User: The target is the NfeD-like C-terminal domain-containing protein from Oscillatoriales.

Target sequence: MISWFKRSDQPNHMFTCSSVQLFPTAVPGTVAEAICPGQTGWVKCQGSFWKAKLYNSSGEITLEPNQTIRAVGREGITLLVIAES

Starting antibody Fv, with heavy (HC) and light (LC) chains each numbered sequentially: VH: EVQLQESGPSLVKPSQTLSLTCSVTGDSITSKSYSWIRKFPGNKLEYMGYIFSKRTKYYHPSLKSRISITRDTSKNQYYLQLNSVTTEDTATYYCARNRFDYWGQGTSVTVSS VL: DIVLTQSPATLSVTPGDSVSLSCRASQSILDLLHWYQQKSHESPRLLIKYASTLLSGIPSRFSGSGSGTDFTLSINSVETEDFGMYFCQQGLQQPVTFGGGTKLEIK

Structure prediction before any mutation:
């Protein structure tokens, strides 16, 4: 059985960077390059530019340059952001 | 000082379209997101959605089939259109700036035959 | 949707009492919890943003605390102008949601 083999010998999904890590507090930023549904873009946070994608948002939301956002976590080196509301 | 003012009809018949205007002074609407929020009888607040631009909007899923939020930057106004209203849409409607730091005074809308 | 549960629904106090209002989220919302006051026939007024940051012009008797799922608005020595409705709001996840409110009323 695959589950038996995977339990004893195989790395699980923790090696594939599938985990989301939420920050304890949200970090302010602005959109540098548009973040489209299902696509990464870029934000400026704390003086640096980061790849970013939407956090748990509907696919109809696009974030445009200069729109204010909050970074709420990361997935690997990609920030998870929301429109500031 | 930033000010928001709602305007529109206070009475709308069922199945008609509710149309409201938010007039903004003291700030440019092109630089920020603006939202519509409504308060039902019984003090329940519902966020309806926001507009940042023609391409960047959000609508509450329960309203998505019948809501439209638009703006006119030359008039510094943004608008709510809610189609096919019912008595359940009776509420006080507020416009608000992003982060909800500025609210309009609210406009009471009754949906009744 | 993220549900915010406010308690108690009504809080009856005498001016000068100190009170705490609770807001509990159905999941972690980090510090993305905001507090509003709404008096009769007025629009909501933002008091506290990001759980604990007091807005300019809000009296220092108001304070906020908490993170994650449990949040508290505290009013030290309630004044007569403080009676009204208090709402919490989460900003982590669309749709933005509000709590059901706490009515602060004179005993």
């Amino acid at each position: 059985m695959i589950s038996w083999f995977k339990r004893s010998d195989q790395p699980n999904h923790m090696f594939t960077c599938s985990s989301v890590q939420l920050f304890p507090t949200a970090v302010p930023g602005t959109v540098a390059e548009a973040i489209c549904p299902g696509q990464t873009g870029w934000v400026k946070c704390q003086g640096s530019f980061w790849k970013a994608k939407l956090y748990n948002s509907s696919g109809e939301i696009t974030l445009e340059p200069n729109q204010t956002i909050r970074a709420v976590g990361r997935e690997g080196i990609t920030l998870l952001v929301i429109a500031e509301s | 000082e930033v000010q928001l003012q709602e305007s529109g009809p206070s009475l709308v018949k069922p199945s008609q379209t509710l149309s409201l205007t938010c007039s903004v002074t003291g700030d440019s609407i092109t630089s920020k997101s603006y939202s519509w929020i409504r308060k039902f009888p019984g003090n329940k607040l519902e966020y309806m959605g926001y507009i940042f631009s023609k391409r960047t909007k959000y609508y509450h899923p329960s309203l998505k089939s019948r809501i439209s939020i638009t703006r006119d930057t030359s008039k510094n106004q943004y608008y709510l259109q809610l189609n096919s209203v019912t008595t359940e849409d009776t509420a006080t409607y507020y416009c608000a700036r992003n982060r909800f730091d500025y609210w309009g005074q609210g406009t009471s809308v009754t949906v009744s035959s | 949707d993220i549900v915010l549960t406010q308690s108690p629904a009504t809080l009856s106090v005498t001016p000068g009492d100190s009170v705490s209002l609770s807001c509990r989220a159905s999941q972690s919302i980090l510090d993305l919890l905001h507090w509003y006051q709404q008096k009769s026939h007025e629009s909501p007024r933002l008091l506290i943003k990001y759980a604990s940051t007091l807005l300019s012009g809000i009296p220092s008797r108001f304070s906020g605390s908490g993170s994650g799922t449990d949040f508290t608005l505290s009013i030290n020595s309630v004044e007569t102008e403080d009676f009204g409705m208090y709402f919490c709001q989460q900003g982590l996840q669309q749709p933005v949601t509000f709590g059901g409110g706490t009515k602060l009323e004179i005993k």

Every structure and effect on binding here is computed, not measured.

Is predicted binding lower or higher after HC Thr56 to Ser?

Reply: Higher, so this mutant becomes the incumbent. In CDR-H2, serine keeps the hydrogen bond to the target's Thr62 backbone, and trades threonine's bond and packing with Glu64 for a bond to Gln67. Elsewhere, HC Asn98 now bonds to target Thr68, and LC Gln89 to the target's Ser85 backbone. Shedding a methyl group may let the loop settle better.

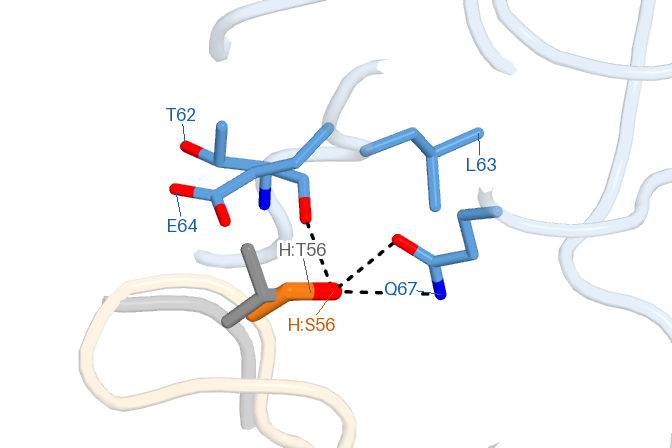
HC Thr56 to Ser, with the old side chain gray, the new one orange and target Thr62, Glu64 and Gln67 blue. Each close-up shows one of several predicted models, with close polar atoms joined by dashes; some don't hold up in repeat predictions, and the text doesn't count them.

User: Are LC Leu30 to Val, Gly91 to Ser and Gln93 to Asn together harmful or helpful to the complex?

Reply: Very harmful, by prediction. Val30 in CDR-L1 still meets target Leu22 but exchanges Val72 for Thr25. In CDR-L3, position 91 still only grazes the target, and position 93 keeps its hydrogen bond to target Asn56. The new HC Asn98 and LC Gln89 bonds disappear. No single replacement can be blamed.

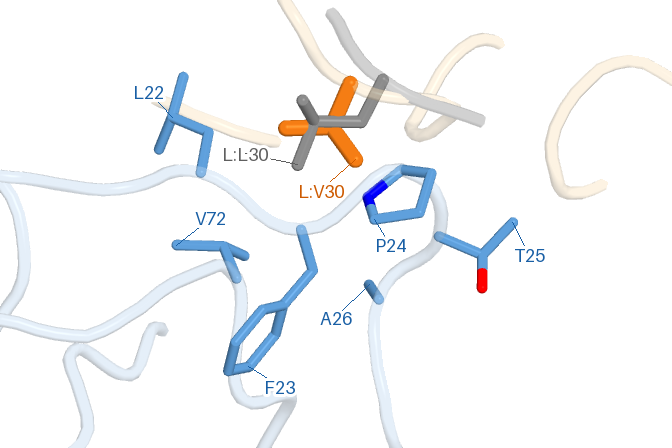
LC Leu30 to Val, near target Leu22, Thr25 and Val72.

User: Does LC Leu30 to Gly do anything to binding?

Reply: Yes, it is predicted to weaken it. Leucine rests against the target's hydrophobic Leu22 and Val72, whereas glycine makes no lasting contact, probably leaving that patch uncovered. HC Asn98 also loses its bond to target Thr68.

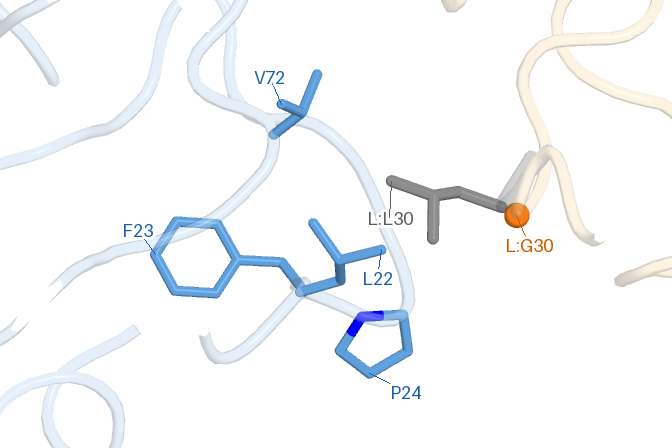
LC Leu30 to Gly, near target Leu22 and Val72.

User: Is binding lower or higher after HC Asn98 to Lys?

Reply: Lower, in the model. This CDR-H3 residue trades its hydrogen bond with target Thr68 for one with the Glu84 backbone, forming no salt bridge. HC Lys64 loses its salt bridge to target Glu60, and the LC Gln89 bond goes too. Lysine may be too long here.

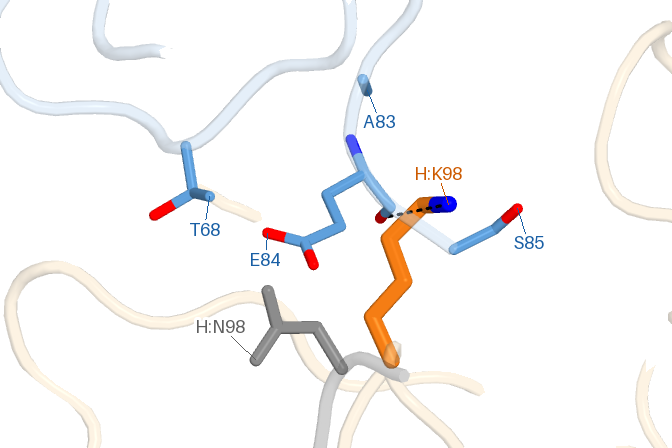
HC Asn98 to Lys, near target Thr68 and Glu84.

User: Is LC Leu30 to Val alone harmful or helpful?

Reply: Harmful, the prediction says. Valine touches target Leu22, Pro24 and Thr25 but misses Val72, and the LC Gln89 bond is lost. As with glycine, leucine's reach seems to be what is missing. The drop is smaller than in the triple mutant, so the other replacements there probably added to it.

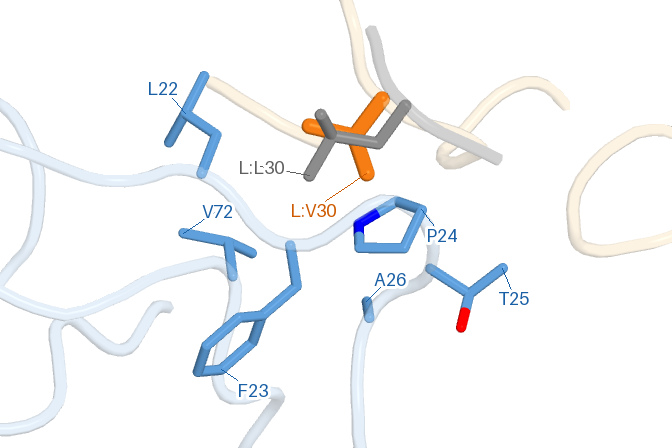
LC Leu30 to Val, near target Leu22, Pro24, Thr25 and Val72.

User: Does HC Ser56 to Asn change binding at all?

Reply: Yes, modelled binding weakens. Asparagine keeps the bond to the target's Thr62 backbone but not to Gln67. HC Phe52 comes away from target Glu64 and Gln67, and HC Tyr50 from Ala83, although LC Leu30 gains packing. The larger side chain may disturb its aromatic neighbors.

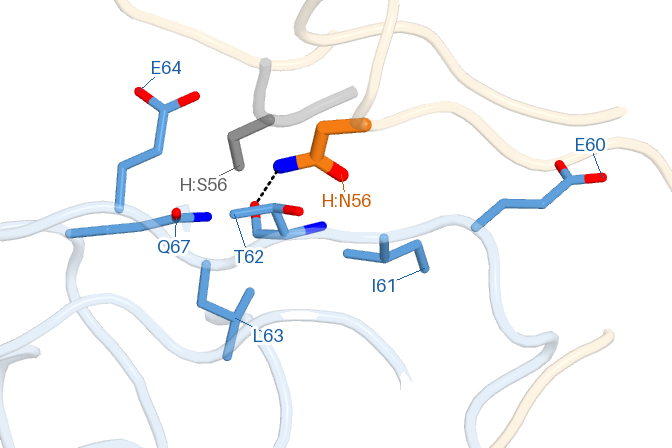
HC Ser56 to Asn, near target Thr62, Glu64 and Gln67.

User: Is binding lower or higher with HC Asn98 to Lys, HC Arg99 to Thr and LC Gly91 to Ser?

Reply: It is predicted to be lower. Lys98 leaves target Thr68 for Ser85. Arg99 has a salt bridge to target Glu84 but lies near the like-charged Arg70; threonine gives up both and only brushes the surface, as does LC Ser91. Contacts from HC Tyr50, HC Lys64 and LC Gln89 are lost. Lys98 is unfavorable alone, so this says little about the others.

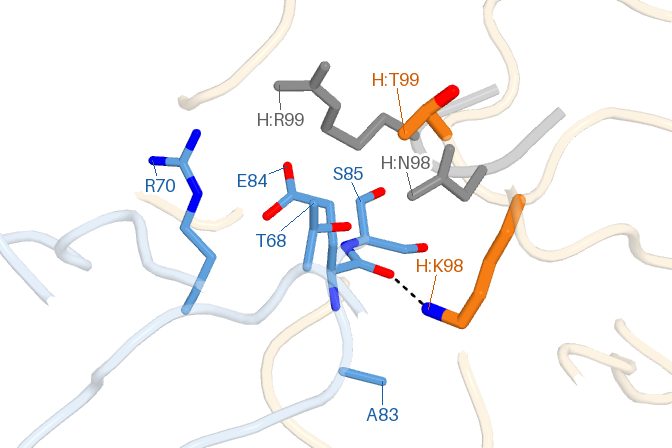
HC Asn98 to Lys and Arg99 to Thr, near target Thr68, Arg70, Glu84 and Ser85.

User: Are HC Tyr34 to Trp, HC Arg99 to Thr and LC Gln93 to Asn harmful or helpful?

Reply: Helpful, by prediction, and all three enter the new incumbent. Thr99 lies against target Glu84, without the salt bridge but perhaps relieving repulsion from Arg70. LC Asn93 packs against target Ser57 instead of bonding to Asn56. HC Phe100 gains target Ser85, while HC Asn98 moves from Thr68 to bond with Ser85 and the Glu84 backbone. Neither residue at position 34, in CDR-H1, keeps a target contact, so any effect there is presumably indirect. The credit cannot be divided.

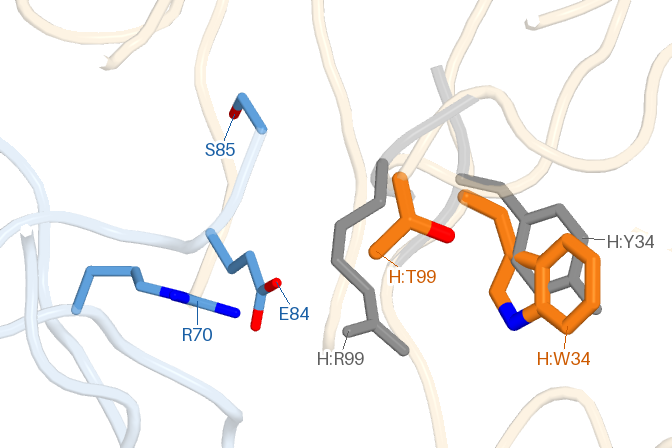
HC Arg99 to Thr and Tyr34 to Trp, with target Arg70, Glu84 and Ser85.

User: Do HC Ser56 to Arg, HC Tyr58 to Gly and LC Tyr50 to Ala do anything to binding?

Reply: Yes, they greatly weaken predicted binding, and the antibody shifts on the target. Arg56 holds only target Gln67, and Gly58 abandons the packing against Ile61. In CDR-L2, Ala50 loses tyrosine's hydrogen bonds to target Arg70 and Glu84 and its packing on Arg70. Stripping aromatic rings from both chains is plausibly costly, though no replacement is isolated.

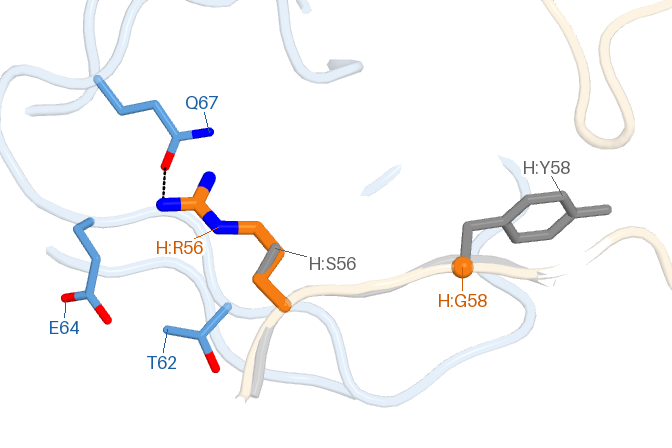
HC Ser56 to Arg and Tyr58 to Gly, near target Thr62, Glu64 and Gln67, with the old binder overlaid on the new pose.

User: Is binding lower or higher after HC Ser56 to Thr, LC Tyr50 to Leu and LC Leu92 to Ser?

Reply: Far lower, in the prediction. The antibody cannot be placed reliably, so new contacts are unknown. Leucine lacks the hydroxyl that LC Tyr50 offers target Arg70 and Glu84, and serine lacks the hydrophobic bulk that LC Leu92 sets against Tyr55 and Val72. The starting design binds in a defined pose with Thr56 in the model, which casts suspicion on the LC replacements.

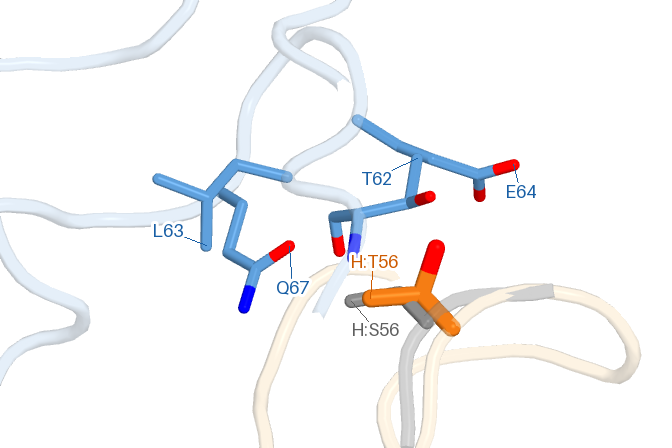
HC Ser56 to Thr, overlaid on the incumbent's pose near target Thr62, Glu64 and Gln67.

User: Is HC Phe52 to Leu harmful or helpful?

Reply: The model finds it harmful. Leucine still touches target Glu64 and Gln67, but HC Tyr50 and Ser56 lose their bonds to Gln67, and Tyr50 leaves Ala83. The flat ring may keep this part of CDR-H2 in position.

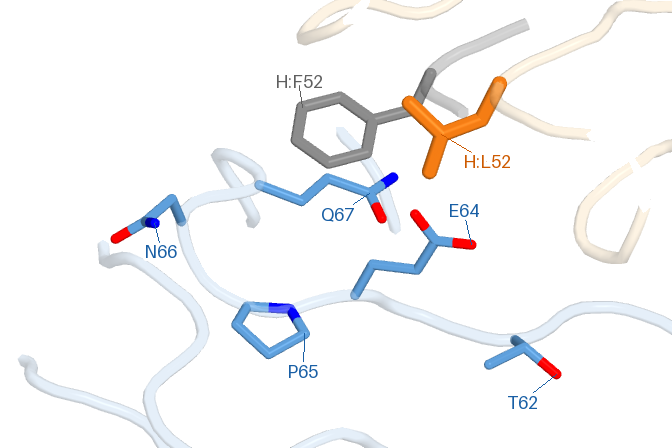
HC Phe52 to Leu, near target Glu64 and Gln67.

User: Does HC Ser33 to Lys affect binding at all?

Reply: Yes, it sharply weakens computed binding. This CDR-H1 serine only skims target Gln67, while lysine reaches out to bond with Ser85 and the Glu84 backbone. However, HC Asn98 loses its own bond to that backbone, and HC Tyr50 loses Gln67 and Ala83. The new bonds seem to come at the expense of better ones.

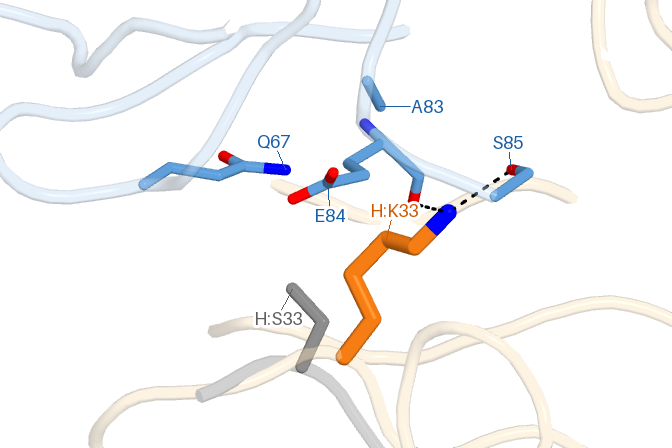
HC Ser33 to Lys, near target Gln67, Glu84 and Ser85.

User: Is binding lower or higher after HC Ser56 to Ala?

Reply: Neither; it is predicted to be essentially the same, and the incumbent stays. Alanine keeps the packing against target Glu64 but drops the bonds to Thr62 and Gln67, and LC Asn93 leaves target Ser57. Since threonine and asparagine both fare worse than serine, small size seems to matter more here than hydrogen bonding.

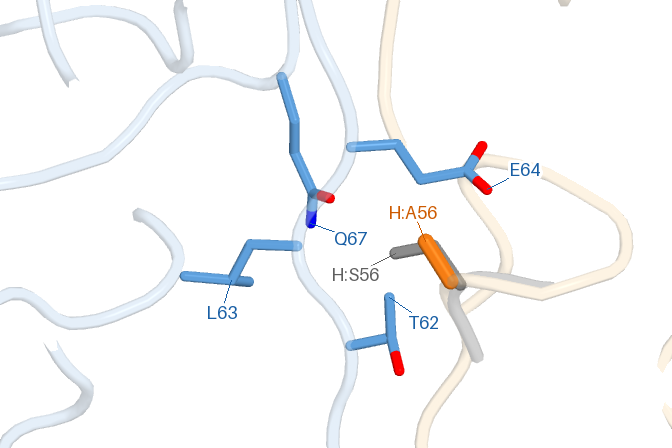
HC Ser56 to Ala, near target Thr62, Glu64 and Gln67.

User: Are HC Arg55 to Gly, HC Asn98 to Lys and LC Asn93 to Gln harmful or helpful?

Reply: Severely harmful, by prediction, and the pose moves. Gly55 forfeits the salt bridge to target Glu64, and Lys98 holds neither Glu84 nor Ser85. LC Gln93 returns from target Ser57 to Asn56. HC Tyr50 and Phe52 lose contacts too. The lost polar links are likely contributors, but their shares are unknown.

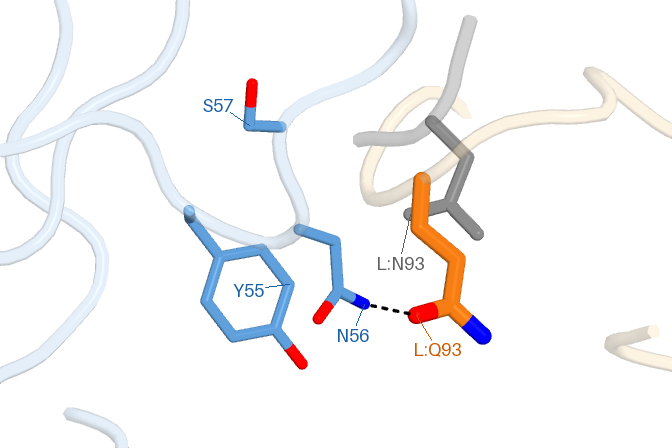
LC Asn93 to Gln, near target Asn56 and Ser57.

User: Does HC Tyr50 to Trp do anything to binding?

Reply: Not really; it is predicted to be neutral. Tryptophan loses the hydrogen bond to target Gln67, keeps Ala83 and adds Ile61, while LC Asn93 slips off target Ser57. Extra hydrophobic packing may offset the lost bond. The incumbent stays.

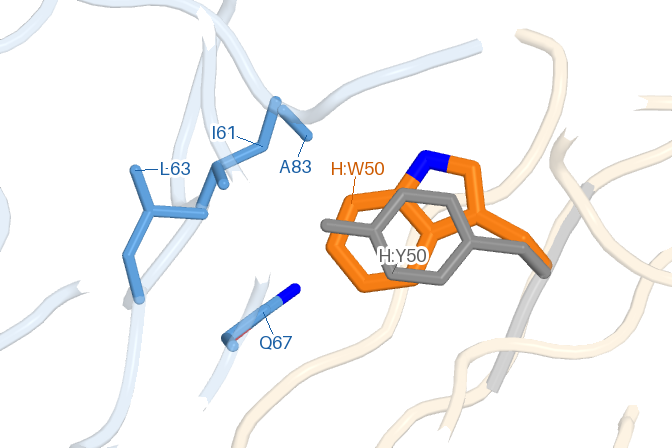
HC Tyr50 to Trp, near target Ile61, Gln67 and Ala83.

User: Which design is best overall, and what does this target want?

Reply: The best carries HC Tyr34 to Trp, Thr56 to Ser and Arg99 to Thr, plus LC Gln93 to Asn. Its modelled interface is confident, and it is predicted to bind far better than the start.

Its sequence: VH: EVQLQESGPSLVKPSQTLSLTCSVTGDSITSKSWSWIRKFPGNKLEYMGYIFSKRSKYYHPSLKSRISITRDTSKNQYYLQLNSVTTEDTATYYCARNTFDYWGQGTSVTVSS VL: DIVLTQSPATLSVTPGDSVSLSCRASQSILDLLHWYQQKSHESPRLLIKYASTLLSGIPSRFSGSGSGTDFTLSINSVETEDFGMYFCQQGLNQPVTFGGGTKLEIK

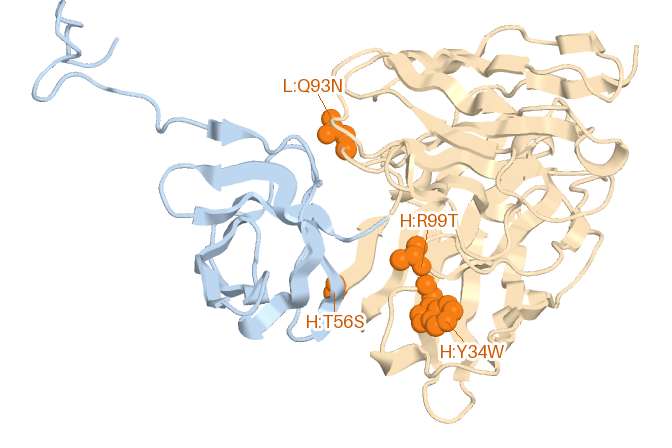
The final complex, with the target pale blue, the binder pale orange and changed side chains as orange spheres.

Around target Glu64, Gln67 and Ala83, the predictions favor tyrosine or tryptophan at HC 50, phenylalanine at HC 52 and a small serine or alanine at HC 56. At the target's Glu84 and Ser85, they favor asparagine at HC 98, with threonine at HC 99 supported only in combination. On the light chain, they favor leucine's hydrophobic reach at position 30, against target Leu22.

Combined replacements also suggest keeping HC Arg55 for target Glu64, HC Tyr58 for Ile61, LC Tyr50 for Arg70 and Glu84, and LC Leu92 for Tyr55 and Val72.

The predictions argue against lysine at HC 33 or 98, larger side chains at HC 56 and shorter ones at LC 30. A new hydrogen bond offers little when it displaces the contacts around it.